Changing a nanobody one residue at a time against a streptococcal DUF1398 protein

The binder covers a surface of helices, loops and a few strand residues on its target, a DUF1398 domain-containing protein from Streptococcus. This surface mixes aromatic side chains, charged groups and exposed backbone. Every structure and verdict on binding here is computed, with no experiment behind it.

Target sequence: MFTLENINRGHEQFTGPDFPKLIAYFKELGMVENRVNIQSGLVTYRSTTGQLLEKTGYQVTGLVADKVNRDQFLASLRHHQAGQTDFPTFCQETAEAGIYQWVIDLEAMTCSYVDKTGEPVFVEIIPSVDK

Starting nanobody: QLQLVESGGGLVQAGGSMRLSCAASRNIIGYSLGWHRQAPGKQRELVAKIAKTRTEYADSVKGRFTISRDNTKNTVYLQMNSLKVEDTAVYYCAAEGRWDPLEYWGQGTQVTVSS

The two are predicted to dock like this:
């Protein structure tokens, strides 16, 4: 079922190195999109049937930087993917690097990190889970 | 829901040692875990935090406290050495996810350091 309870259960089970498994789980729930707004902390989830679920995430201190620093962002992303930062820390570092939002497109299997103007700074392919 | 249960607190003399444990109800791989403390009349403060391997410590405990984790037992530890009266507080275990805005807290365990 496409509910916040089931989405949160997925986060509890598949956090960290299990990210492709988390995305596969979200797809089984009927999710097509997940957005994280770094500036506001708003997290949204959208289903194949057009349902929209929202929750309050982590709101960074200060404002997302106007100037994009792609190298700083990629370094922060690598540290985060390696398990060395938590969600609030990653959000703060991401904001400092000029990233305003990230968008997971479960149909395209991509995660796009965009700046304040909506321009993609980095797009990552999400690997499919075998079997 | 992820649940955290602290144990190992109690009364200890200044200069002594104590080890706190925090047992998680689920797999902790992928979580950052940490210890916070709150002394009477003070704000809760970070004591130590551990991600996969990277650790962070409050300046007041560096060199005296060591955080570690055992993912096979879903447990995080705080080894506290050279304890001081000012280390007296309720110690809380906390966990933060990697991609999840949710934060989880234990009930706390009292540590009392007597002179």

Residues are numbered sequentially along each chain, not by an antibody scheme. The nanobody meets the target with its three binding loops, CDR1, CDR2 and CDR3. Each mutant is made from the best design so far, the incumbent, and compared with it.

We begin in CDR2. Here lysine 49 to isoleucine sharply lowers predicted binding. The lysine forms a salt bridge with the target's Asp86, whereas the mutant cannot be placed reliably on the target. A short, branched hydrocarbon offers a carboxylate neither charge nor hydrogen bonds, which probably accounts for the loss. Lys49 stays.

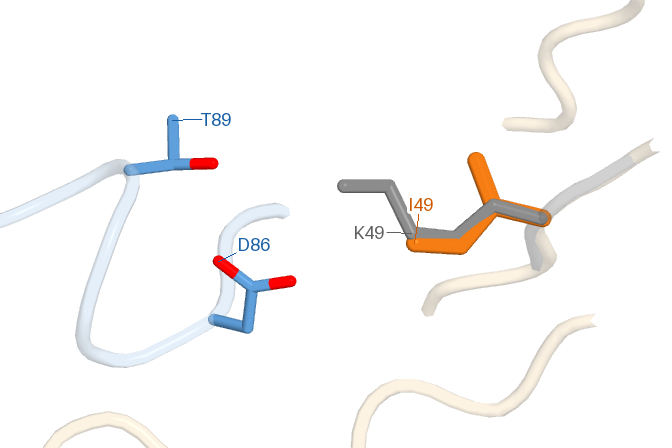
Lysine 49 (gray) to isoleucine (orange), overlaid on the incumbent's pose, with the target's Asp86 and Thr89 in blue. Here and below, any dashes link polar atoms that lie close in one sampled model; a bond that most other predictions lack is treated as absent in the text.

The computed binding call for threonine 53 to histidine, also in CDR2, is a large loss. Thr53 hydrogen bonds to the target's Gln84 through both its backbone and its hydroxyl. With histidine, no convincing complex emerges, perhaps because the bulkier ring cannot reproduce that close pairing. The incumbent keeps its threonine.

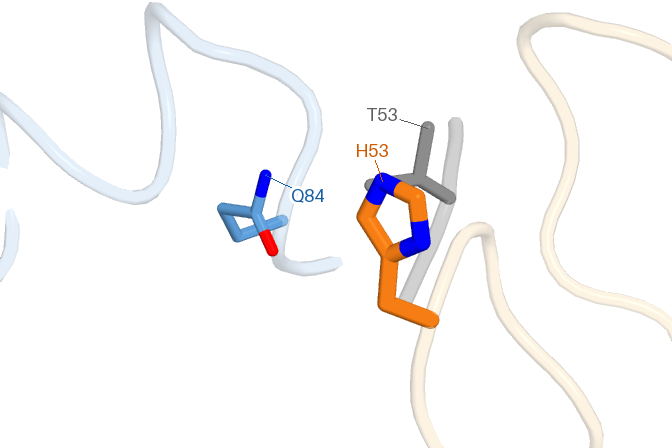
Threonine 53 to histidine, beside the target's Gln84.

The thing to know about tryptophan 99 to glutamine, in CDR3, is that it leaves the predicted interaction about as strong as before. Tryptophan lies against the target's Phe19, His80, Phe90 and Trp102, of which glutamine keeps only Phe19. Elsewhere, the binder's Arg54 gains target His79, and its Pro101 leaves target Lys55. These contacts do not explain why shedding so much aromatic packing costs so little. Without a gain, Trp99 remains.

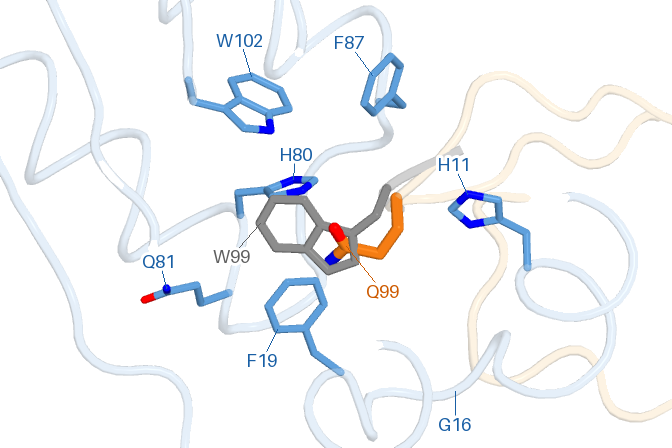
Tryptophan 99 to glutamine, among target residues including Phe19, His80, Phe87 and Trp102.

Introduced into CDR3, proline 101 to leucine gives a predicted affinity that is severely compromised. The proline rests against the target's Lys55, Gly57 and Phe87, while the mutant finds no dependable binding position. Proline restrains the backbone as well as filling space, so leucine may loosen the loop, crowd the site, or both. The change is dropped.

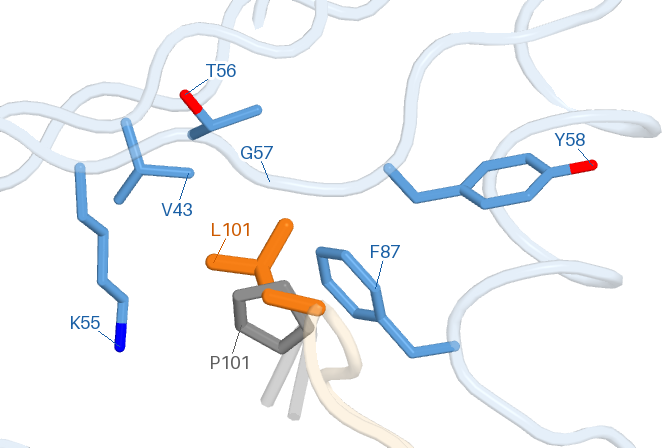
Proline 101 to leucine, overlaid on the incumbent's pose near the target's Val43, Lys55, Gly57 and Phe87.

Should alanine 51 to valine be adopted, the target is expected to be held more weakly. This CDR2 alanine touches the target's Gln84, and with valine the arrangement of the complex becomes uncertain. A branched side chain may be too large where the neighboring binder residues hydrogen bond closely to the target's loop. The starting design remains the incumbent.

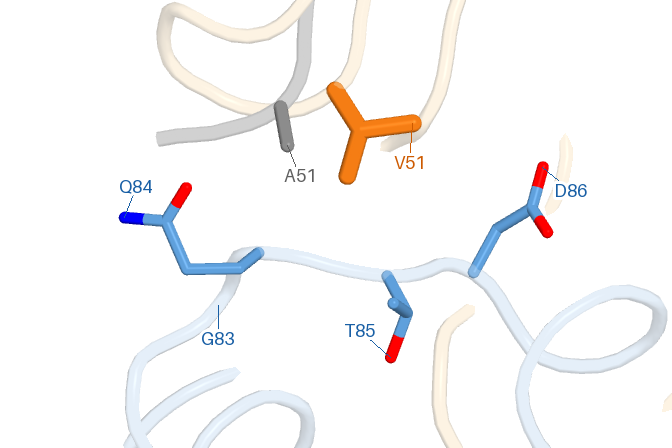
Alanine 51 to valine, along the target's loop from Gly83 to Asp86.

With aspartate 100 to serine, in CDR3, the modelled complex seems more tightly bound. Aspartate touches the target's His11 and forms a salt bridge with its Lys55; serine keeps only the His11 contact. No new contact explains the gain. One possibility is that stripping water from the carboxylate costs more than the salt bridge repays, and that a small neutral residue fits more easily. This mutant becomes the incumbent.

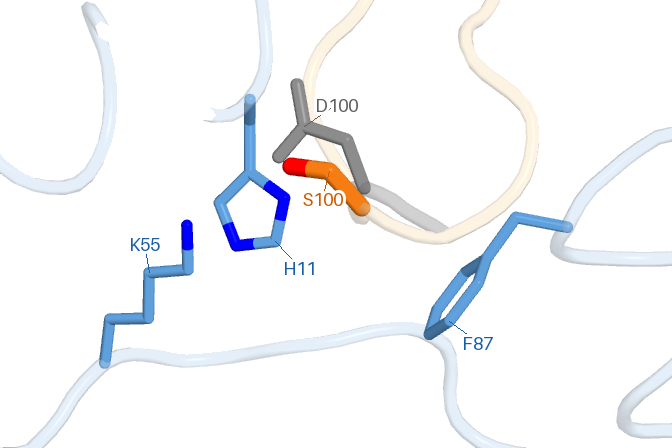
Aspartate 100 to serine, with the target's His11, Lys55 and Phe87.

Here arginine 98 to glutamine, also in CDR3, raises predicted binding. Both residues lie against the target's His80 and hydrogen bond to it through backbone and side chain. Glutamine gives up a backbone hydrogen bond to target Thr15 and packing against Gly16 and Gly83, while the binder's Arg54 stops leaning on target Gln84. Again the contacts alone do not explain the gain, though a neutral amide may satisfy the backbone of His80 without burying a charge. Gln98 joins Ser100 in the incumbent.

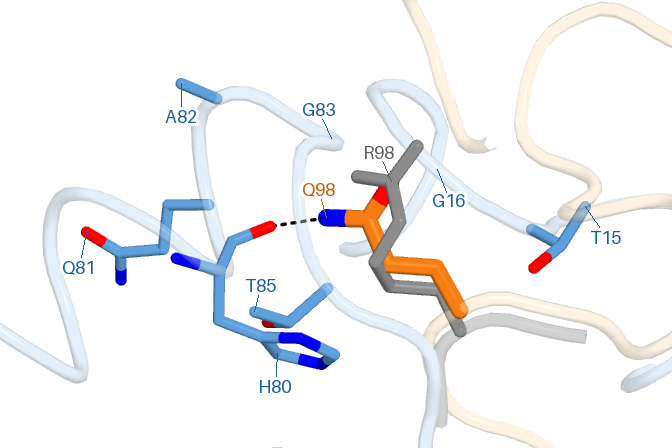
Arginine 98 to glutamine, near the target's Thr15, Gly16, His80 and Gly83.

The computed binding call for tryptophan 99 to valine is a loss. Tryptophan now spans the target's Phe19, His80, Gln81 and Phe90, whereas valine meets Thr15, Gly16 and Phe19. The binder gains contacts elsewhere, including hydrogen bonds to target Phe87 and His11, but its Leu2 and Tyr31 lose theirs to target Glu12, and its Leu102 leaves target Asn8. Since glutamine was tolerated earlier, this wider rearrangement may matter as much as the missing ring. Trp99 is retained.

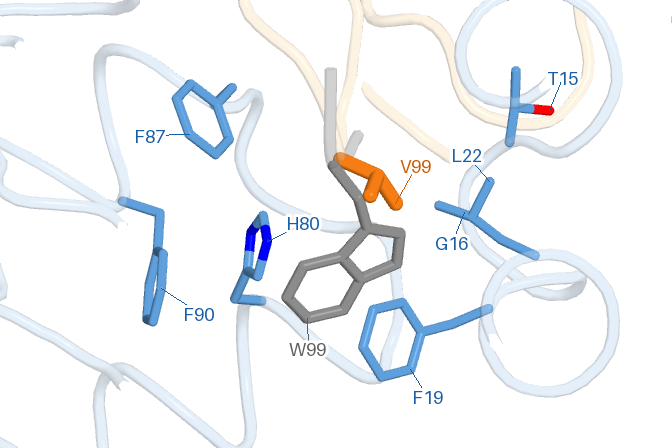
Tryptophan 99 to valine, among target residues including Thr15, Gly16, Phe19, His80 and Phe90.

The thing to know about arginine 26 to leucine, in CDR1, is that it leaves predicted binding essentially alone. Arginine hydrogen bonds to the backbone of the target's Glu12 and touches Gln13. Leucine simply rests against Glu12, and the binder's Ile29 picks up target Pro17. The exchange appears roughly even, so the incumbent stands.

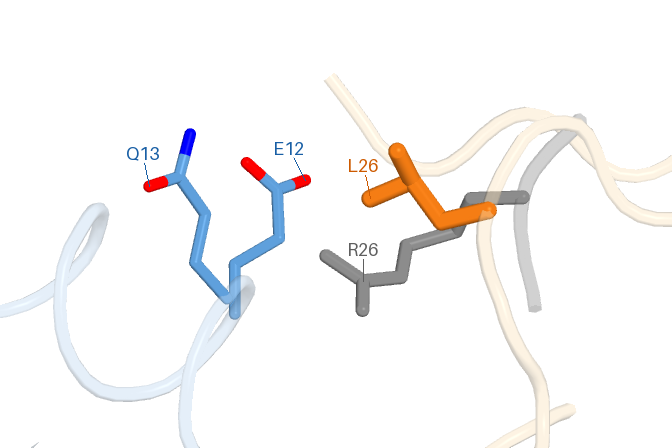
Arginine 26 to leucine, beside the target's Glu12 and Gln13.

Introduced into the binder, lysine 49 to tyrosine gives a modelled affinity that is badly compromised. The salt bridge to the target's Asp86 is no longer possible, and no trustworthy bound arrangement is found. Tyrosine can donate a hydrogen bond, yet it fares much as isoleucine did, which suggests that the positive charge matters. Lys49 stays.

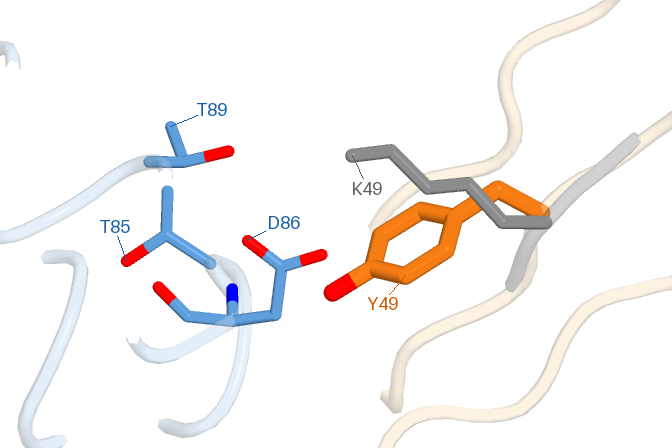
Lysine 49 to tyrosine, overlaid on the incumbent's pose with the target's Thr85, Asp86 and Thr89.

Should arginine 26 to threonine be adopted, the target is predicted to be held about equally tightly. Threonine gives up arginine's contacts with target Glu12 and Gln13 and makes no lasting ones of its own, while the binder's Arg54 settles back against target Gln84. Together with the leucine result, this suggests that position 26 contributes little. The change is not carried forward.

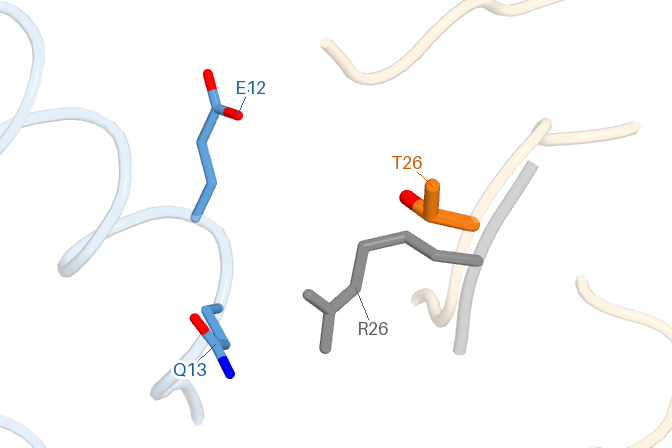
Arginine 26 to threonine, beside the target's Glu12 and Gln13.

With serine 100 to lysine, the computed complex seems far more loosely bound. Serine sits against the target's His11, but the mutant's placement is too uncertain to assign contacts. A long, positive side chain could both crowd this spot and repel the target's nearby Lys55. Ser100 is kept.

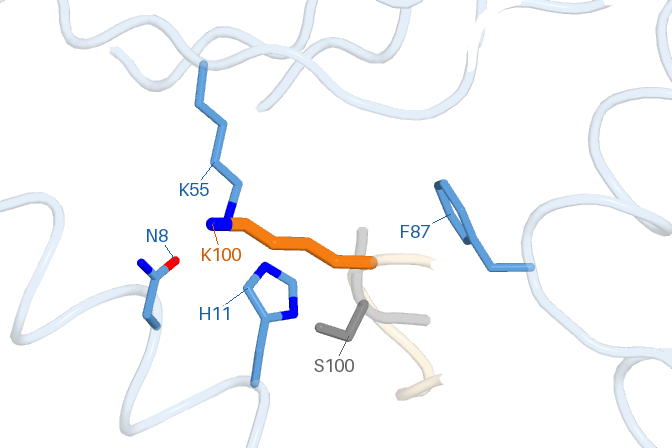
Serine 100 to lysine, overlaid on the incumbent's pose with the target's Asn8, His11, Lys55 and Phe87.

Here glutamine 98 to leucine greatly lowers predicted binding. Leucine lies against the target's His80 and Gly83, and its backbone hydrogen bonds to Thr15 and His80, so it is hardly short of contacts. What it lacks is the side-chain hydrogen bond to the backbone of His80 that both arginine and glutamine supply. Covering that backbone group without giving it a partner is a likely cost, and Gln98 remains.

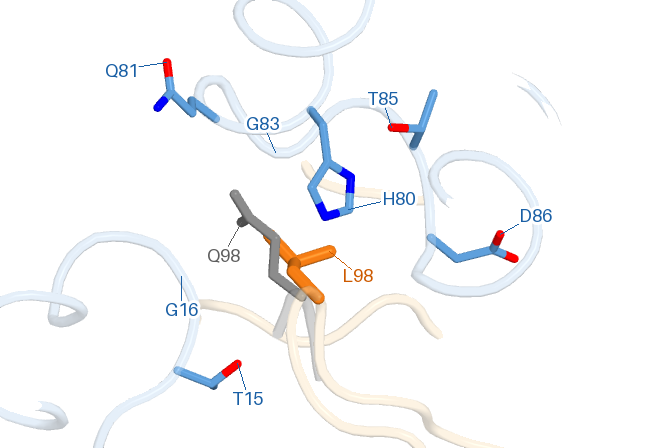
Glutamine 98 to leucine, near the target's Thr15, Gly16, His80 and Gly83.

The modelled binding call for tryptophan 99 to methionine is a large loss. Of the target's Phe19, His80, Gln81 and Phe90, methionine reaches only Phe19. The binder also shifts on the target, and its Gln98 loses its packing against His80. Tryptophan may help seat this version of the loop, although glutamine had similarly sparse contact without penalty in the starting design. The incumbent is unchanged.

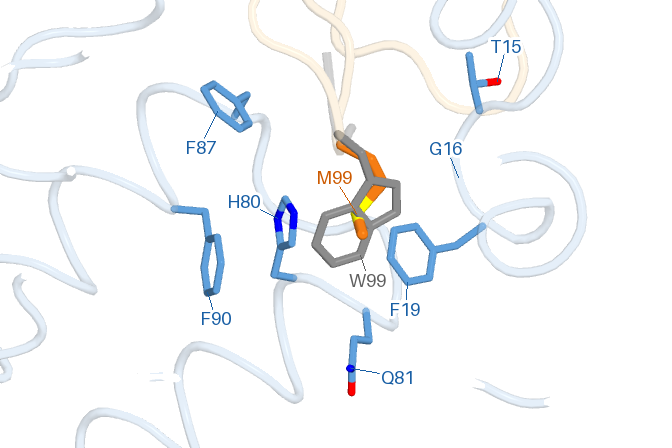
Tryptophan 99 to methionine, among target residues including Phe19, His80, Gln81 and Phe90.

The thing to know about serine 100 to glutamine is that it weakens the predicted interaction. Glutamine still touches the target's His11, but the binder's neighboring Pro101 loses contact with target Lys55. Aspartate, lysine and glutamine all trail serine despite their different charges, so small size is the simplest reading of this position. Serine stays.

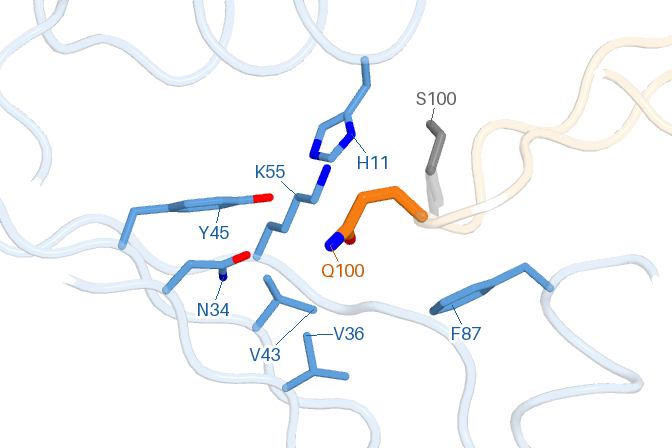
Serine 100 to glutamine, near the target's His11, Val43, Tyr45, Lys55 and Phe87.

Introduced into CDR3, glutamate 96 to asparagine gives a predicted affinity that is improved. Glutamate touches the target's Pro88 but holds a negative charge close to its Asp86. Neutral asparagine nestles against both. The binder's Ser32 now hydrogen bonds to Asp86, its Lys49 hydrogen bonds to target Thr89, and its Arg54 regains packing against target Gln84, although its Trp99 leaves target Gln81. Relieving the repulsion probably lets the polar groups around Asp86 settle together. The change is adopted.

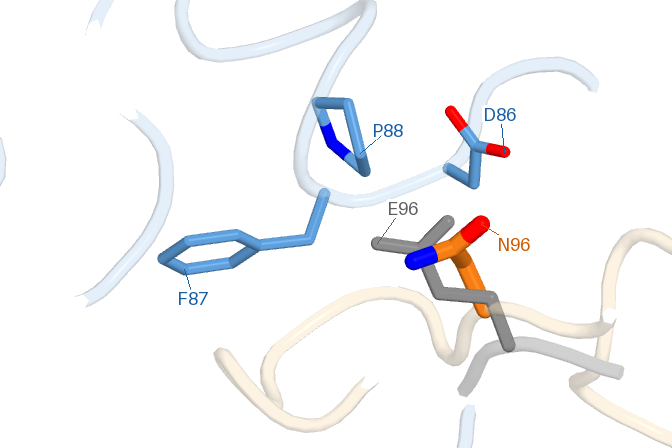
Glutamate 96 to asparagine, with the target's Asp86, Phe87 and Pro88.

The best design overall combines aspartate 100 to serine, arginine 98 to glutamine and glutamate 96 to asparagine. Each replaces a charged CDR3 residue with a smaller, neutral, polar one. Its predicted binding is far better than that of the starting design, and its interface is modelled with confidence.

Final nanobody: QLQLVESGGGLVQAGGSMRLSCAASRNIIGYSLGWHRQAPGKQRELVAKIAKTRTEYADSVKGRFTISRDNTKNTVYLQMNSLKVEDTAVYYCAANGQWSPLEYWGQGTQVTVSS

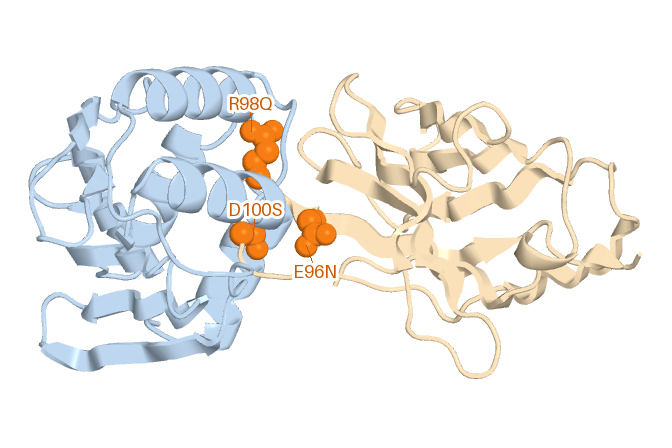
The whole final complex, with the target in pale blue, the binder in pale orange and the changed side chains Asn96, Gln98 and Ser100 as orange spheres.

The predictions favor a binder that complements the target's loop from Gly83 to Asp86. That means lysine at binder position 49 to pair with Asp86, a neutral amide at 96 beside it, a small alanine at 51, and threonine at 53 to hydrogen bond with Gln84. Further along CDR3, they favor a neutral hydrogen bond donor at 98 for the backbone of target His80, a small serine at 100 against target His11, and proline at 101. Tryptophan is the safest choice at 99, facing the aromatic patch around target Phe19, although glutamine matched it in the starting design. Position 26 tolerates both substitutes tried.

The predictions argue against removing the positive charge at 49, keeping a negative one at 96, adding bulk at 51, 53, 100 or 101, and putting leucine at 98 or valine or methionine at 99.